Mutations in a minibinder against an FAD binding domain-containing protein

A phenylalanine on one of the target's helices stood out in a site rich in alanine and leucine, and two leucines of the starting binder rested against it. The target was an FAD binding domain-containing protein from Oxalobacteraceae, and the binder was a 74-residue minibinder. All structures and effects on binding described here came from computation, not from experiment.

Target sequence: MHSSRKLSIGIVGAGTAGLATAIAFARLGHNVQVFEKHPGLAMLGAGLLIQPQGVAALLALGVGPEFAAGSLPIERLLGKNHRSWTLVDIPYRSHEARAVSRSALAHLLLNAALLAGVTIRFGAQVGQVETEGTHGFACVDGERIGFDLLVIADGAASVLSAQAGLAVSATQYKWGALW

Starting binder sequence: GELVPFDPNSNSPYKILDQITPPQKVKAEEDPDIKSGKSFFATAKDKDGNEVVVLVLVFYDKDGKIKKAKAKEL

Folding the sequences together gives this model.
Amino acid sequence: MHSSRKLSIGIVGAGTAGLATAIAFARLGHNVQVFEKHPGLAMLGAGLLIQPQGVAALLALGVGPEFAAGSLPIERLLGKNHRSWTLVDIPYRSHEARAVSRSALAHLLLNAALLAGVTIRFGAQVGQVETEGTHGFACVDGERIGFDLLVIADGAASVLSAQAGLAVSATQYKWGALW
Amino acid sequence: GELVPFDPNSNSPYKILDQITPPQKVKAEEDPDIKSGKSFFATAKDKDGNEVVVLVLVFYDKDGKIKKAKAKEL
């Protein structure tokens, strides 16, 4: 196991992508700090459909039981509104797709991140990021904070985008050079 | 736990199958030739053929070519 040093990792954004990435790095033994511009988690009411690969990722992050308890199998949601969907959703091995509220997912990921030792700063807007030497810098409230690695995860909802992307754009990474 | 480098021209310990999340931009890496980077979750096959979930980091030079790639099974 190569872990000659513990890295300092900054993550911009506490959306699902930011929190999932934070949990992953913290579980790998790194020091992780997340910056979120909003003062707390959004209490959005919209539901999310998490595709099987997304469910596998949540399981691998160690939140499988919490996610299972807070989500519903796809056939239960679809069967309420359309007869043909219920017939399709008699799952065999593919019942890993699950519906979850955005708020429930955000809270379970936040709790997992905190339990993994992630530091999260709400109300902390990163106005600028810079690279200098071997460090990435996040500029917050006139302060310049350096990290060994800086992840920018403040864009579109990553789990929602991954849900749509997993269903539509899931592809083998095309750089054959990775294998 | 550590991120394992991919070598573009060698047998990687992981064969990436499906990307799970959109890539997130990553800044800073020790190599001065690296201009940009991305991080994402993916399914992959390990060297034994088992399907696993990995966190992937890919780093690019100024021409957009992959300079370095790392992955770690979660």

Trial 1 introduced K27F and E30R, and the variant scored above the starting design. Binder position 27, in the second strand, kept its backbone hydrogen bond to target L150, while the new ring reached the nonpolar target residues V129, I152 and A164. In the following loop, E30R traded a salt bridge with target R5 for one with target D148, although it left two positive charges close together. Either mutation could have supplied the gain, and both entered the current lead.

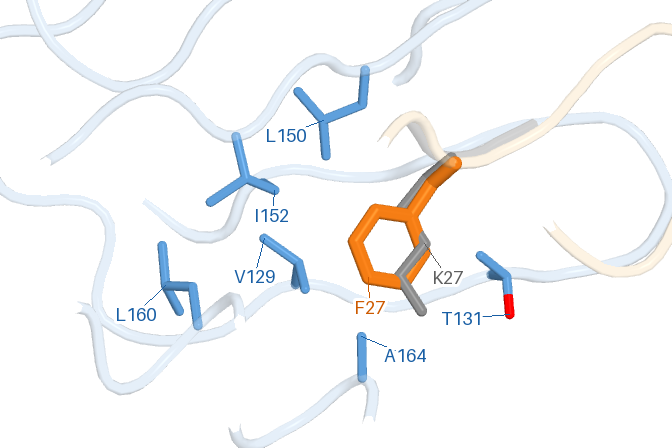
K27F, with the old side chain in gray, the new one in orange and target residues, including V129, L150, I152 and A164, in blue. Throughout, dashed lines are the polar contacts of just the one model drawn; the text follows the consensus of the predictions, so the two can differ.

Trial 2 made K25R in the second strand and left predicted affinity about the same. Arginine lost the lysine's contact with target L166 but preserved the positive charge and the backbone hydrogen bond to target I152. The mutation was not kept.

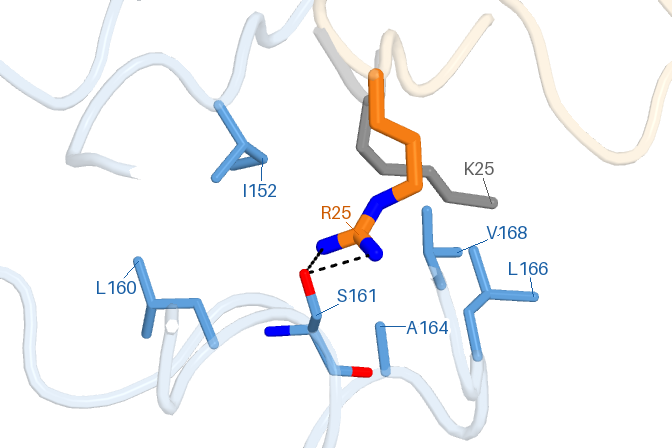
K25R near target I152, A164 and L166.

Trial 3, T21D, scored level with the current lead and was set aside. The binder's loop threonine had only grazed target A17, A20 and T21, and aspartate made no lasting contact, so there was probably little to lose at this position.

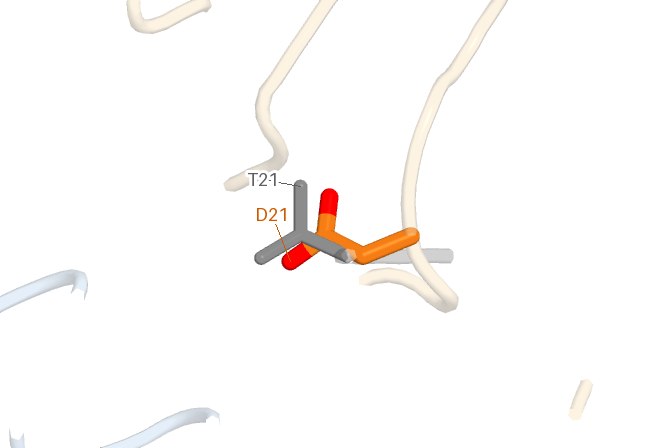
T21D, with the old binder overlaid on the new pose and no target residue near enough to draw.

In trial 4, K25F was predicted to impair binding. The backbone hydrogen bond to target I152 survived, and side-chain packing moved from target L166 to I152. Since arginine had been tolerated, this position may suit a flexible, positively charged side chain better than a rigid ring.

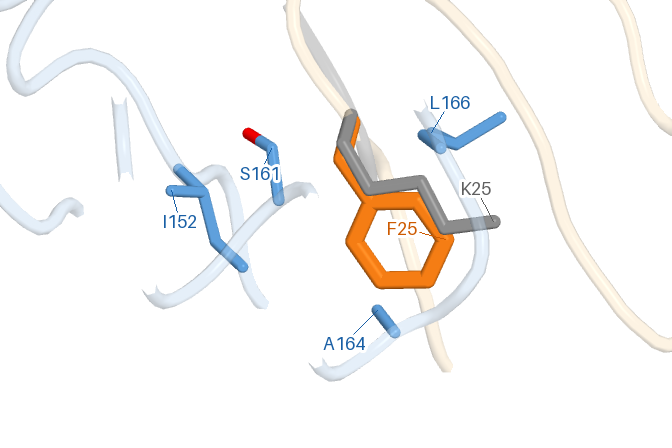
K25F beside target I152, S161, A164 and L166.

Trial 5 combined I16K with T21Y, and predicted affinity fell sharply. Binder position 16, in the first strand, lost a faint contact with target Q53, while the tyrosine lay against target A20 and A57. The ring may have crowded these helices, or lysine may have suited the strand poorly, but the two effects were not separated.

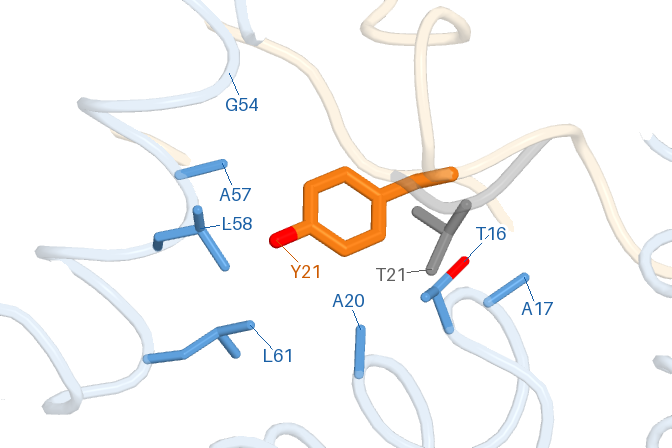
T21Y among target A17, A20, G54 and A57.

In trial 6, P5V with Y14E scored far below the current lead. The binder's proline had brushed target A177, and its tyrosine target Y173 and G176, whereas neither replacement held a contact. Such marginal contacts hardly explain so large a drop, and a change in the binder's own loops may have contributed.

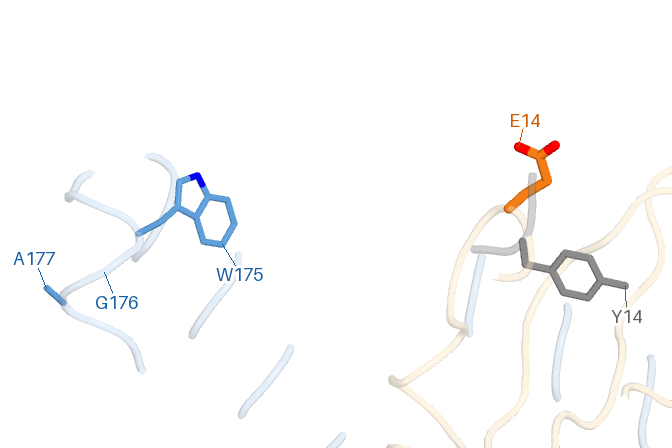
Y14E near target W175, G176 and A177.

Trial 7 placed A69M in the fifth strand, with no appreciable effect on predicted binding. Alanine had touched target L178 and W179, and methionine made no stable contact, suggesting that this packing at the end of the target chain mattered little. The alanine was retained.

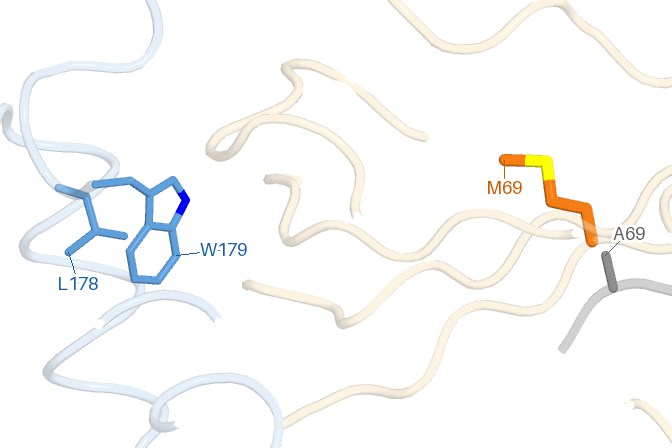
A69M beside target L178 and W179.

With F27Y in trial 8, predicted affinity held steady. Tyrosine preserved the packing against target V129 and I152 and the backbone bond to target L150, and exchanged target A164 for T131. Either aromatic ring appeared to fit this patch, and phenylalanine stayed in the current lead.

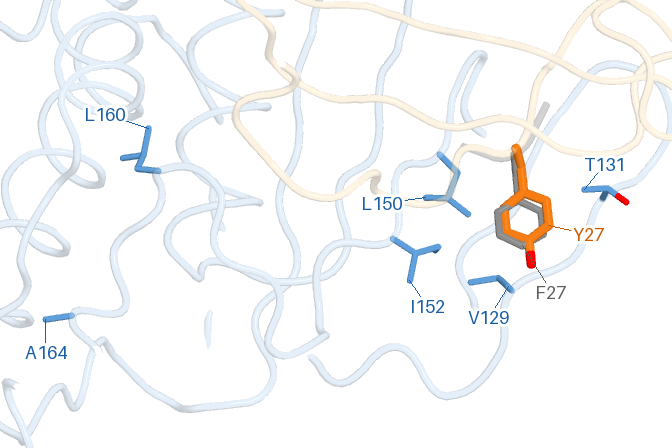
F27Y among target V129, T131, L150 and I152.

Trial 9 paired I16V with F40Y and was predicted to destabilize the complex. These strand positions lost their light contacts with target Q53 and Y173, respectively. In the shifted pose, target K174 gained a salt bridge with binder D18 and a backbone hydrogen bond with binder I20, so the contacts gave no clear reason for the decline.

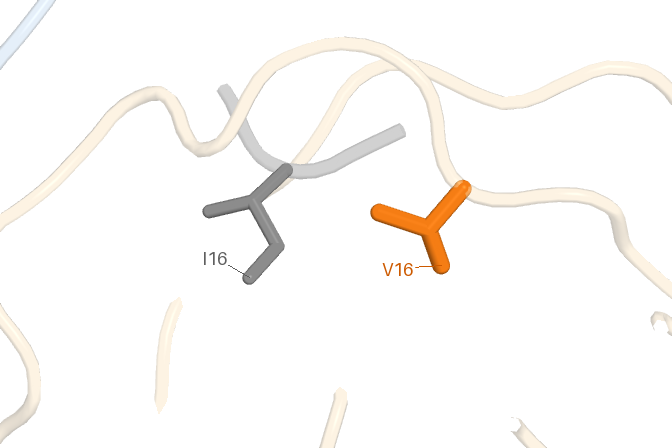
I16V, with the old binder superimposed on the new pose and no target residue within drawing range.

Trial 10, D18V with A71M, scored below the current lead. Valine reached target Q53, where aspartate had lacked a regular partner, but methionine gave up the alanine's packing against target W179. Binder R30 also lost its salt bridge to target D148. Neither mutation was tested alone, so the cause remained open.

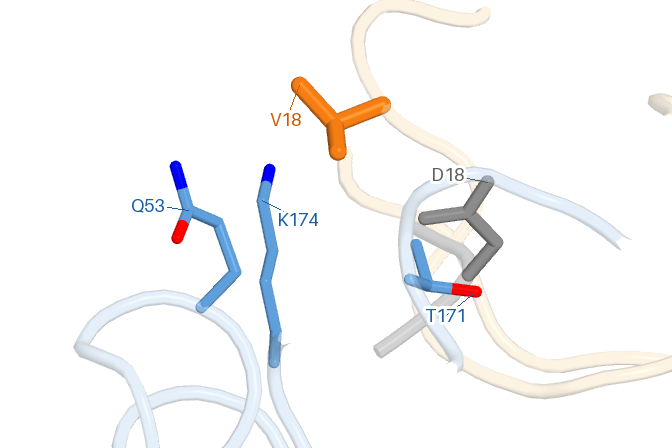
D18V near target Q53, T171 and K174, with the old binder overlaid on the new pose.

Trial 11 made V26L in the second strand, and predicted affinity fell. Leucine touched target L149 and V151 just as valine had. The salt bridge from binder R30 disappeared, but it had also done so without penalty in trial 3. One plausible explanation is that β-branched valine better supported a strand paired with the target.

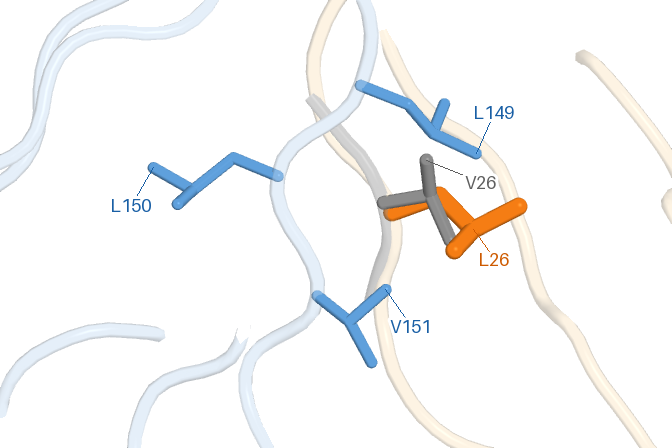
V26L alongside target L149, L150 and V151.

In trial 12, S12N scored about the same as the current lead and was not adopted. Neither serine nor asparagine engaged the target consistently from this loop. The pose shifted, and binder R30 lost both its repulsive pairing with target R5 and its attractive one with target D148, changes that may have offset each other.

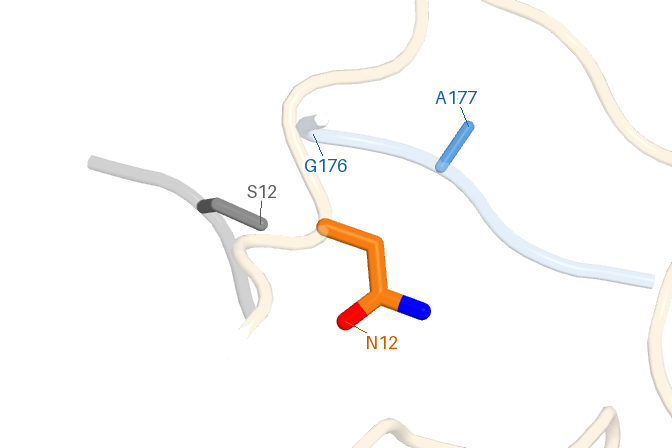
S12N near target G176 and A177, with the old binder superimposed on the new pose.

Trial 13 brought in I20W and Q24N, which together were predicted to impair binding severely. Binder I20 had nestled among target I50, G54, A57 and L58, and binder Q24 had lain against target V151 and A153. The variant could not be placed reliably on the target, so its contacts were unknown. Tryptophan may have been too bulky, or asparagine poorly suited to the strand.

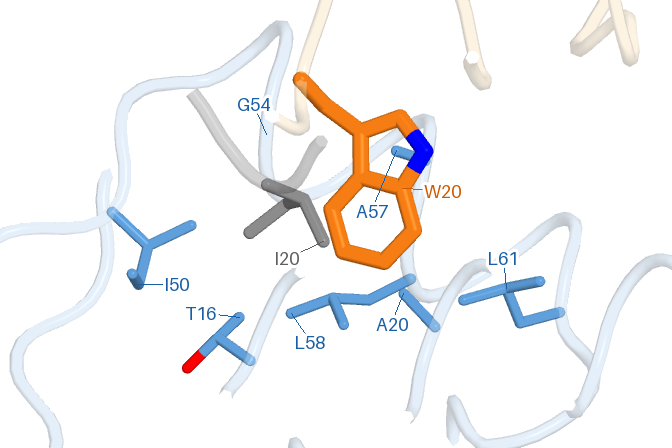
I20W near target I50, G54, A57 and L58, with the variant overlaid on the earlier design's pose.

In trial 14, D7L with Q24V was predicted to stabilize the complex. Binder loop position 7 had no persistent target contact before or after. At position 24, valine met the same target residues as glutamine, V151 and A153, but offered them a nonpolar side chain that favors strands. That made Q24V the likelier contributor, though it was not isolated. Both mutations joined the current lead.

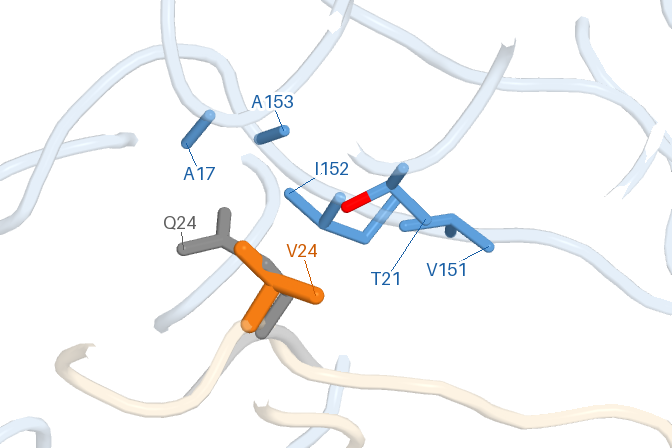
Q24V beside target V151, I152 and A153.

Trial 15 added E29Y, and predicted affinity rose. The binder's loop glutamate had only skimmed target T134, D148 and L149. Tyrosine packed against target T131, T134, H135, G136, L149 and L150, and its backbone formed a hydrogen bond with that of target D148. Covering this surface and removing a negative charge near D148 probably outweighed the contacts lost elsewhere, including those of binder V26 and F59 with target L149. The mutation was kept.

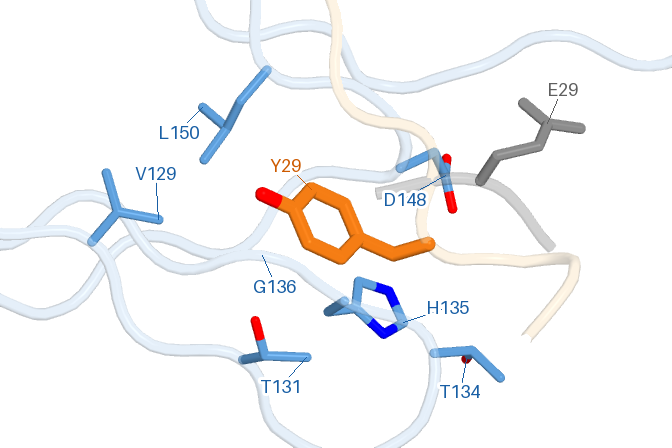
E29Y among target T131, T134, H135, G136, D148 and L150.

The best design overall came from trial 15 and carried D7L, Q24V, K27F, E29Y and E30R. It scored far above the starting design, and its interface was predicted with confidence.

Final binder sequence: GELVPFLPNSNSPYKILDQITPPVKVFAYRDPDIKSGKSFFATAKDKDGNEVVVLVLVFYDKDGKIKKAKAKEL

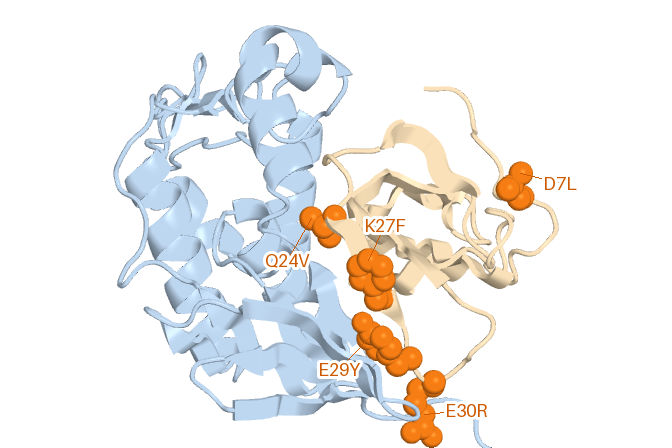
The final complex, with the target in pale blue, the binder in pale orange and the side chains that differ from the start as orange spheres.

The predictions favored a binder that paired its second strand with the target, through backbone hydrogen bonds from binder positions 25 and 27 to target I152 and L150. Along this stretch they favored valine at 26 and probably at 24, lysine or arginine at 25, an aromatic ring at 27 and tyrosine at 29. The case for arginine at 30 was weaker, since it arrived with F27 and remained close to the like charge of target R5.

A second, mostly nonpolar surface was present from start to finish, although its residues were never varied. Binder F41 and L74 covered target A24 and L61, binder V53 met target A56, A57 and A60, and binder L55 and L57 lay against target F25. The predictions argued against phenylalanine at binder position 25 and leucine at 26 and, on the evidence of paired mutations only, against large rings at 20 and 21. They also favored keeping binder P5, Y14, I16 and F40, because variants that replaced them scored lower even though these residues made little contact with the target.